Client: My target is a YlmC/YmxH family sporulation protein from Eubacteriales, possibly just one domain: MRFWELSNKDVINCKNGHRLGCVGDLEIDVCKLCITDFYVPTGGKYCGCLGKKSEYKIPVGAVIRIGVDSILVDIDEKKCLVK

My starting binder is an antibody Fv: VH: QVQLVQSGGEVKKPGASVKVSCKASGYTSKHYFVSWVRQAPGQGLEWMGWILVDFGVTNYEQKFQGRVTMTTDTSTGTAYMELRSLTSDDTAVYYCAREPASADHYFDPDDSQVWGQGTTVTVSS VL: DIQLTQSPDSLAVSLGERATINCKSSQSLYLESFDVDLLAWYQQKPGQPPKLLIYWGKNRASGVPDRFSGSGSGTDFTLTISSLQAEDVAVYYCQQSDDSGRTFGGGTKVDIK

Computed backbone of the complex, before any changes:
Amino acid sequence: MRFWELSNKDVINCKNGHRLGCVGDLEIDVCKLCITDFYVPTGGKYCGCLGKKSEYKIPVGAVIRIGVDSILVDIDEKKCLVK
Amino acid sequence: QVQLVQSGGEVKKPGASVKVSCKASGYTSKHYFVSWVRQAPGQGLEWMGWILVDFGVTNYEQKFQGRVTMTTDTSTGTAYMELRSLTSDDTAVYYCAREPASADHYFDPDDSQVWGQGTTVTVSS
Amino acid sequence: DIQLTQSPDSLAVSLGERATINCKSSQSLYLESFDVDLLAWYQQKPGQPPKLLIYWGKNRASGVPDRFSGSGSGTDFTLTISSLQAEDVAVYYCQQSDDSGRTFGGGTKVDIK
């Protein structure tokens, strides 16, 4: 699966049915050559017009399934919110 | 642009089951919920549960646990709600809805909320 | 287990006058990451499905007249119709989407006095 395809899927939290957004970035362990986390931005605007917004840092272990249109996760949103 | 078309009204006896269908027509790529809401005559709206179409994952209101089953057939774009062990208290109009992503951190106006027309279920002796 | 309490149960208002409907939540619905509240307002006319009026506490849905406004935050919310029209006779519901449930308030019937 290409990252572009992954990034077009909606991330949905199964705990509450919230659509969190789309994957915008990845954390990679370069020693093990594996993805460790997904980053899902919380705001619509990250360009230099207003400054940065927060994002969800979602460990890959919290991913339940990756479907055709969506990525199902099981997270505590407050604990995953960074910045 | 997107329409939800529900199956026709039904009359049932106490103890029977009913299965209501809800078919999406038109294009949608962003809304993955079907929510089921009912309304007894002269009463308010009562949320029954939702299903994530892509995964078949469900959340039911506690009142309906054990009596309701929500499913999907992705090949036809149809959602189903089955309610078992009917009583007269289950007489209502049953709606399916594609909820707006109300926890959506950005809003797409082309993916506005859509409701089905409603299915009247009457439970009588 | 979020409960919504609407008041009043019914309301009669003269044409052109202000109608005010309240909704109180048992828990805060505020989502700080986006500075919005996970509360919606719906209008329902007899024999019709509900129609979305307000989402995120304050935002008017597309095509909704600007006489409808949502206000409040946290646990206390208000729907205001600034100048009641004949077509506004309906039942109004608040709905929360903060937890796994999508619970509704009990409804407020609005009639012309």

Where does it sit?

Consultant: On strands and loops spanning D10 to L20 and R65 to L72, with further contacts at T42, G43 and L81. H: and L: mark the binder's heavy and light chains, each numbered sequentially; target residues have no prefix. All structures and binding effects here are computed estimates that only experiments could confirm. Each step is compared with the parent, the best design so far.

Client: L:S100 grazes K15 and N16. What does L:S100N do to affinity?

Consultant: The prediction leaves it about level, so the parent stays. Asparagine finds no steady contact, and the pose shifts, trading some contacts for others.

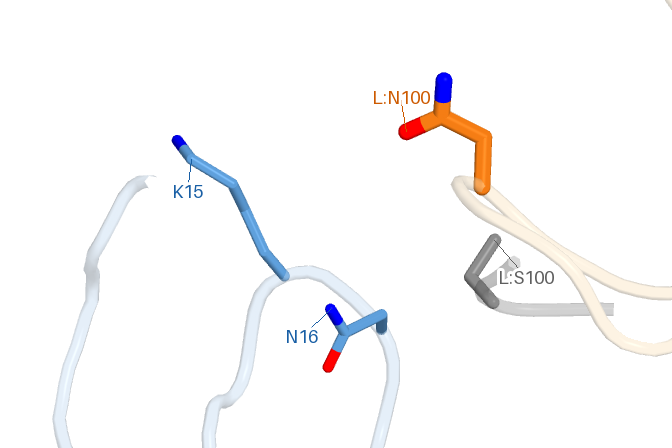
L:S100N near K15 and N16, with the old side chain gray, the new one orange and target residues blue. Throughout, dashed lines are the polar contacts of just the one model drawn; the description keeps to bonds found in a majority of the models.

Client: H:H105 rests against L20. Is H:H105P good or bad news?

Consultant: Neutral news in the model, and it isn't kept. Proline makes no lasting contact, suggesting the histidine contributes little here.

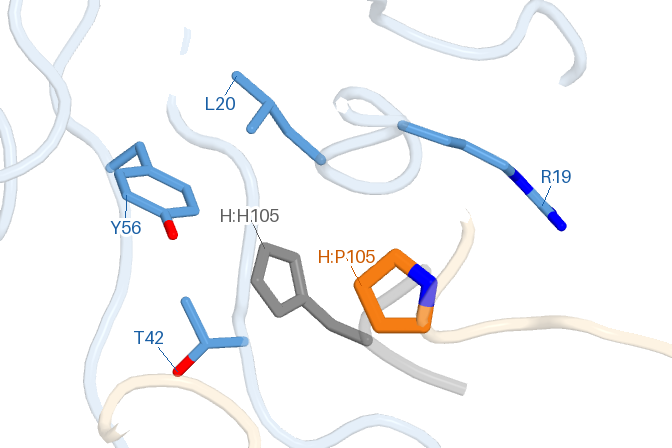
H:H105P with R19, L20, T42 and Y56.

Client: L:R102 hydrogen-bonds to the N16 backbone. How would L:R102Y change the interaction?

Consultant: It is expected to weaken it. Tyrosine makes that bond too, so the contacts don't explain the loss.

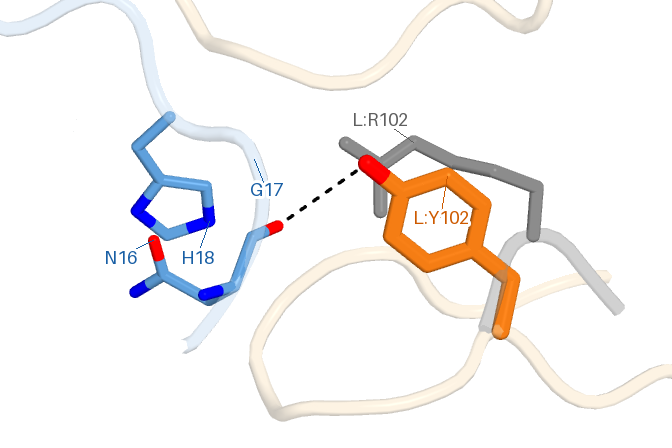
L:R102Y beside N16, G17 and H18.

Client: H:Y32 hydrogen-bonds to D10 and the D69 backbone and touches I12 and S70; H:F33 lies against G17. After H:Y32R with H:F33Y, how does the binder compare?

Consultant: It is predicted to bind comparably, so the parent stands. Neither new residue holds a contact, though H:S102 gains a bond to the R19 backbone, which may compensate.

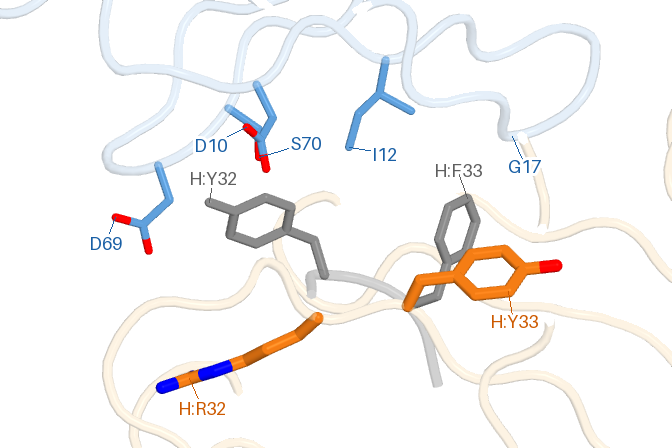
H:Y32R and H:F33Y with D10, I12, G17, D69 and S70.

Client: H:D104 salt-bridges R19, H:Y106 leans on R19, and L:S100 skims K15 and N16. H:D104T, H:Y106P and L:S100K together: gain, loss or wash?

Consultant: A predicted loss. No reliable pose emerges, and the blame can't be divided among the swaps.

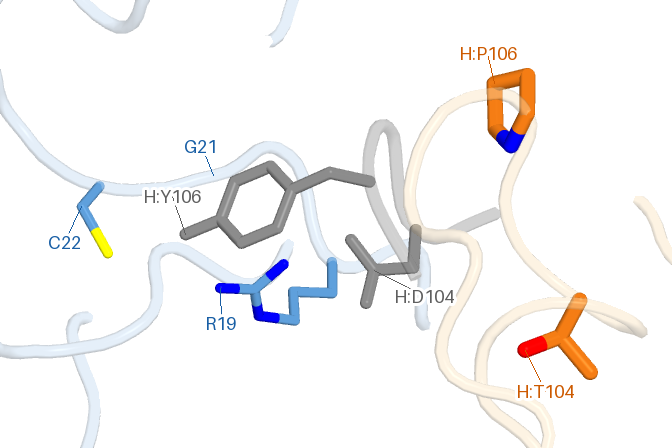
H:Y106P and H:D104T laid onto the parent's pose, near R19, G21 and C22.

Client: What does H:D104S, at that same salt bridge to R19, do to affinity?

Consultant: It raises predicted affinity and becomes the parent. Serine only brushes R19, while H:Y106 gains a hydrogen bond to D10. Perhaps the small, neutral residue lets the loop settle better, and the exposed salt bridge is worth little.

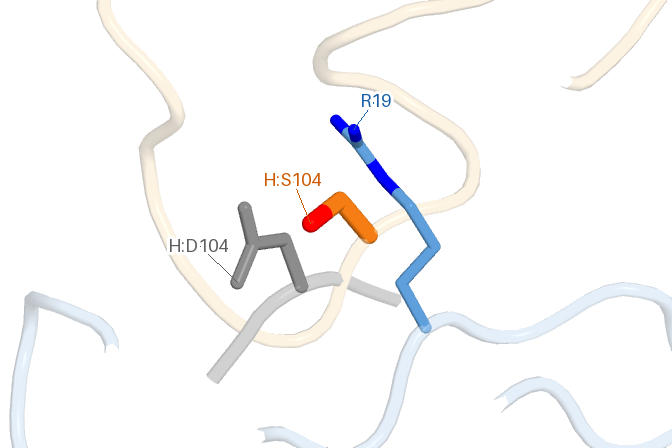
H:D104S beside R19.

Client: L:S33 touches L81, L:F34 meets T42 and Y56, and L:R102 bonds to N16. Are L:S33R, L:F34P and L:R102K good or bad news?

Consultant: Very bad news: modelled binding falls sharply, with no dependable pose. Proline removes an aromatic ring and restricts the backbone, but any of the three could be responsible.

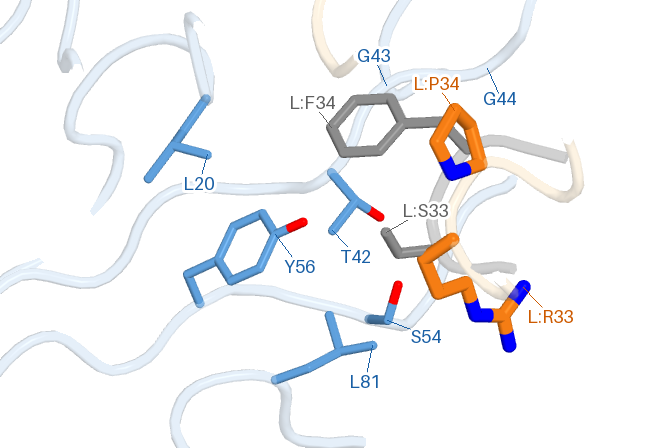
L:S33R and L:F34P with target residues including T42, Y56 and L81.

Client: H:F55 nestles against R65, G67, S70 and L72, its backbone bonding to R65. L:D99 grazes N16, and L:S100 grazes K15 and N16. How would H:F55D, L:D99I and L:S100T change the interaction?

Consultant: They would greatly weaken it, by prediction, leaving no trustworthy pose. A charge replacing the well-packed ring is a plausible cause, though it isn't isolated.

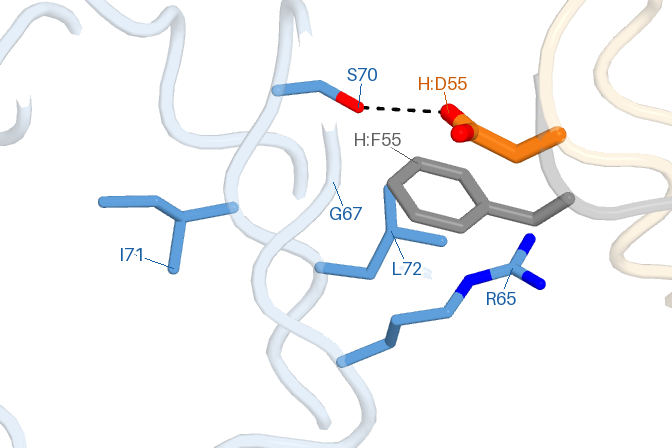
H:F55D among R65, G67, S70, I71 and L72.

Client: And with only H:F55E replacing that ring, how does the binder compare?

Consultant: It is predicted to bind worse than the parent. Glutamate salt-bridges R65, hydrogen-bonds to S70 and touches L72, but the pose shifts and H:D54 loses its S70 bond. This patch seems to value a broad hydrophobic face over charge pairing.

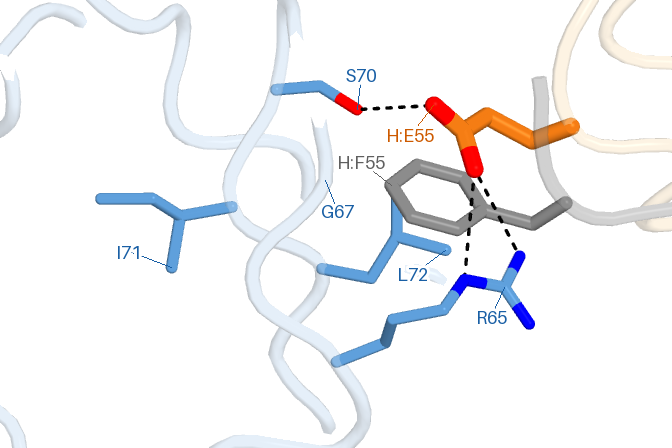
H:F55E among R65, G67, S70, I71 and L72.

Client: H:D54 bonds to S70, close to the like-charged D69. H:H105 now contacts H18, R19 and L20, hydrogen-bonding to the first two. H:D54E plus H:H105P: gain, loss or wash?

Consultant: A computed gain, and both swaps carry forward. Glutamate keeps the S70 bond and reaches the backbone of V68, D69 and S70, while proline sits against H18. The extra reach plausibly helps, since proline alone was neutral, but that was in an earlier parent.

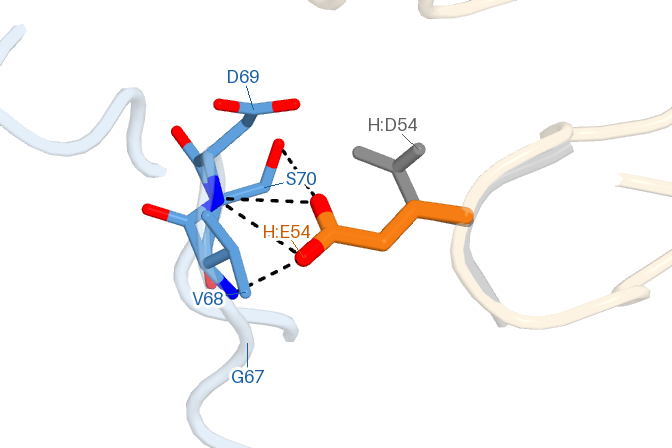
H:D54E with G67, V68, D69 and S70.

Client: H:S102 has no steady contact, and L:D98 brushes N16 and H18. What do H:S102P and L:D98Y do to affinity?

Consultant: They leave predicted affinity about the same and aren't adopted. Proline finds no partner, and L:Y98 bonds to H18 through its backbone, which needs no particular side chain.

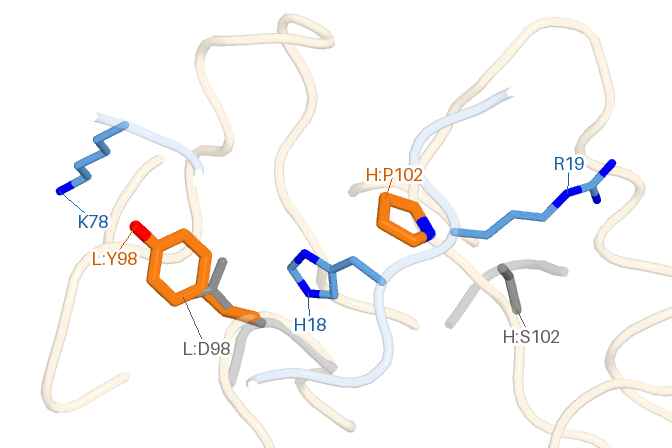
L:D98Y and H:S102P with H18, R19 and K78.

Client: L:D35 makes no lasting contact. Is L:D35E good or bad news?

Consultant: Neither, in the model, so the parent remains. The longer side chain salt-bridges K53, but water may compete away the benefit at this edge.

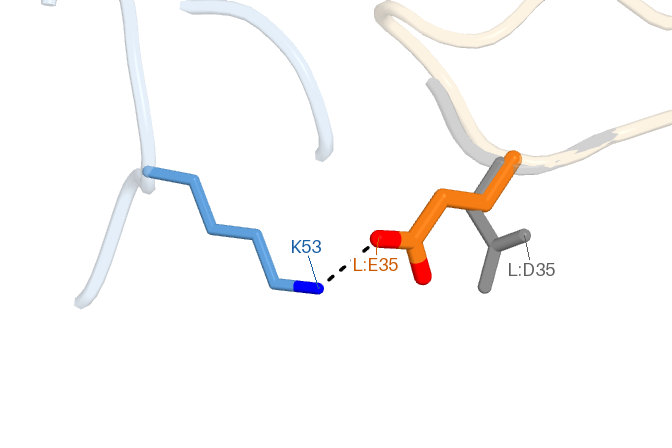
L:D35E with K53.

Client: The L:S97 backbone bonds to H18. How would L:S97T change the interaction?

Consultant: It should weaken it, the prediction says. That bond disappears and heavy-chain contacts around H18 and R19 rearrange. The added methyl may crowd the neighbouring loops.

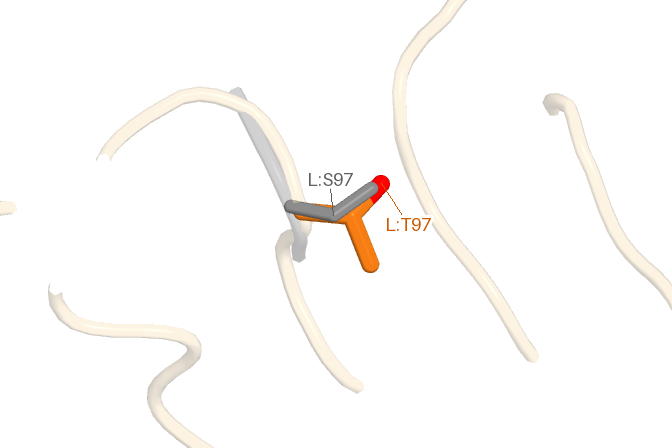
L:S97T, with no target residue close enough to be drawn.

Client: In this parent H:Y32 just grazes R19, while H:E54 bonds to the backbone from V68 to S70. After H:Y32A and H:E54K, how does the binder compare?

Consultant: Its predicted binding is far worse. Alanine touches nothing steadily, and lysine salt-bridges D69 but loses the hydrogen bonds. Backbone amides need an acceptor, which lysine's side chain isn't, though removing the tyrosine may also matter.

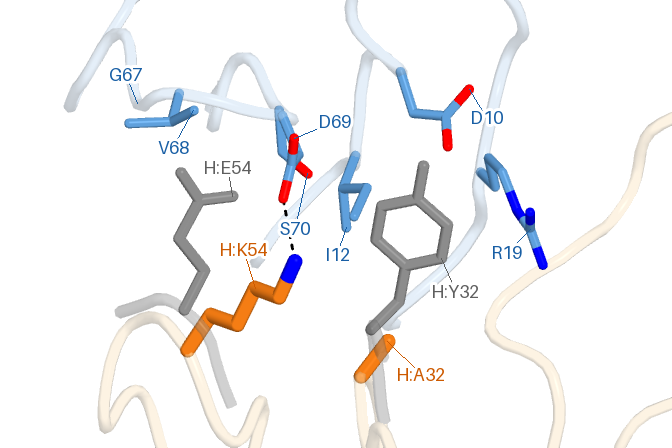
H:E54K and H:Y32A with target residues including R19, V68, D69 and S70.

Client: H:S102 lacks a steady partner, H:A103 skims H18, and L:D98 skims N16 and H18. H:S102P, H:A103T and L:D98Y: gain, loss or wash?

Consultant: A predicted gain, and all three enter the parent. Proline and threonine press against H18, threonine bonds to the R19 backbone, and tyrosine stays peripheral. The other two swaps were neutral on the same parent, so H:A103T makes the difference in their company, probably by offering both a methyl and a hydroxyl.

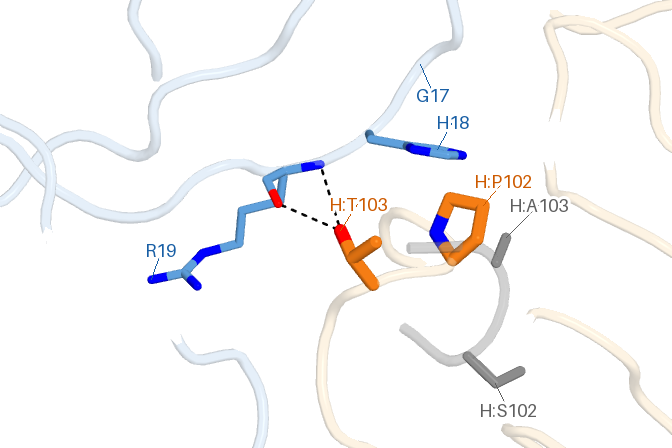
H:A103T and H:S102P near G17, H18 and R19, with the old binder laid onto the new pose.

Client: H:A101 lies against H18 and R19, H:Y106 now has no steady contact, and L:R102 still bonds to N16. What do H:A101M, H:Y106P and L:R102W do to affinity?

Consultant: They reduce predicted affinity steeply. Methionine keeps only R19, H:T103 leaves H18, proline grazes G43, and tryptophan retains the N16 bond while touching G17. Added bulk may disturb the fit around H18, but no swap is isolated.

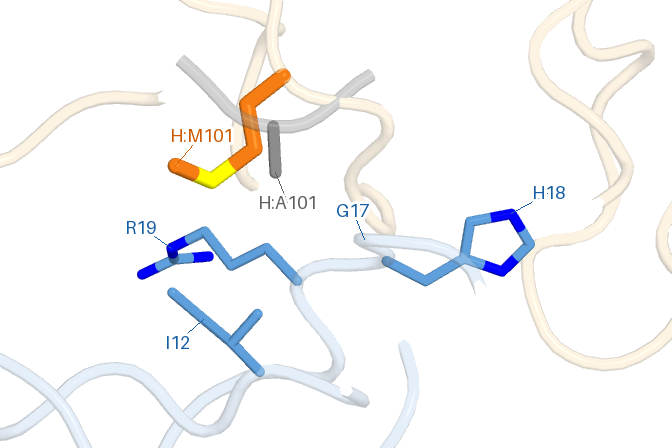
H:A101M with I12, G17, H18 and R19.

Client: H:P102 rests on H18, H:P105 brushes G44, and L:R102 holds the N16 backbone. Are H:P102Q, H:P105Y and L:R102Y good or bad news?

Consultant: Bad news: computed binding suffers. Glutamine trades H18 packing for a backbone bond to R19, H:Y105 skims G44 and K45, and L:Y102 keeps the N16 bond. L:R102Y was unfavourable alone, and losing two prolines may loosen the loop.

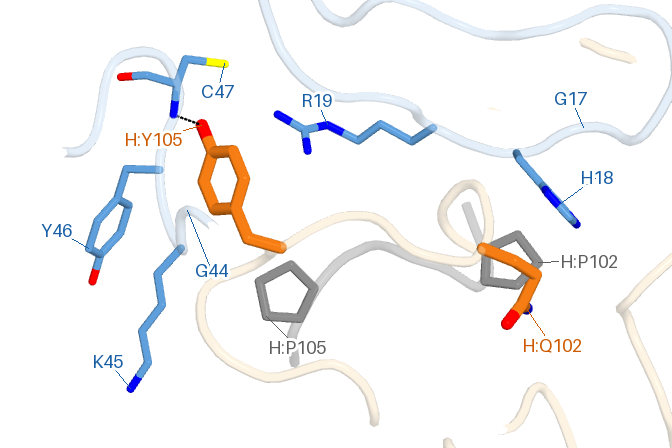
H:P105Y and H:P102Q with target residues including H18, R19, G44 and K45.

Client: Which design comes out best?

Consultant: The one carrying H:D54E, H:S102P, H:A103T, H:D104S, H:H105P and L:D98Y. It is predicted to bind far better than the start, with a confidently modelled interface: VH: QVQLVQSGGEVKKPGASVKVSCKASGYTSKHYFVSWVRQAPGQGLEWMGWILVEFGVTNYEQKFQGRVTMTTDTSTGTAYMELRSLTSDDTAVYYCAREPAPTSPYFDPDDSQVWGQGTTVTVSS VL: DIQLTQSPDSLAVSLGERATINCKSSQSLYLESFDVDLLAWYQQKPGQPPKLLIYWGKNRASGVPDRFSGSGSGTDFTLTISSLQAEDVAVYYCQQSYDSGRTFGGGTKVDIK

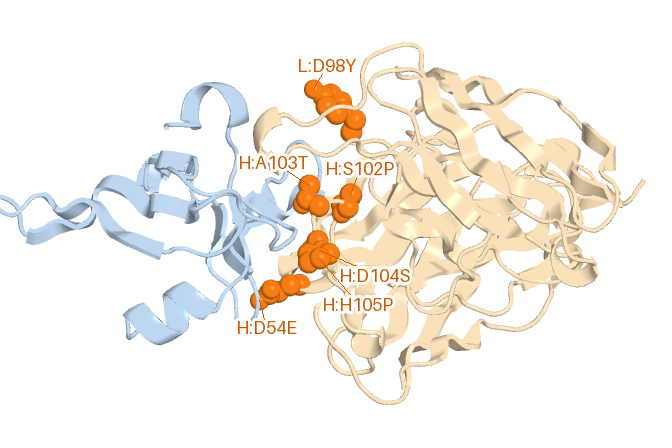
The final complex, target pale blue and binder pale orange, with side chains that differ from the start as orange spheres.

Client: So what does this target want?

Consultant: The predictions favor a glutamate at H:54 reaching the V68 to S70 backbone, and phenylalanine at H:55 covering R65, G67 and L72. Against H18 and R19 they favor the compact H:A101, H:P102 and H:T103, followed by serine rather than aspartate at H:104. Serine at L:97 and arginine at L:102 hold H18 and N16. H:Y32, H:F33, H:W50 and H:L52 cover D10, I12 and G17, though the first two tolerate some change, and L:S33 and L:F34 line the flank.

They disfavor acids at H:55, branching at L:97 and replacing L:R102, as well as combinations that put lysine at H:54 or bulk at H:101. Above all, they favor close packing and backbone hydrogen bonds over charge pairing: no swapped-in salt bridge comes with better predicted binding.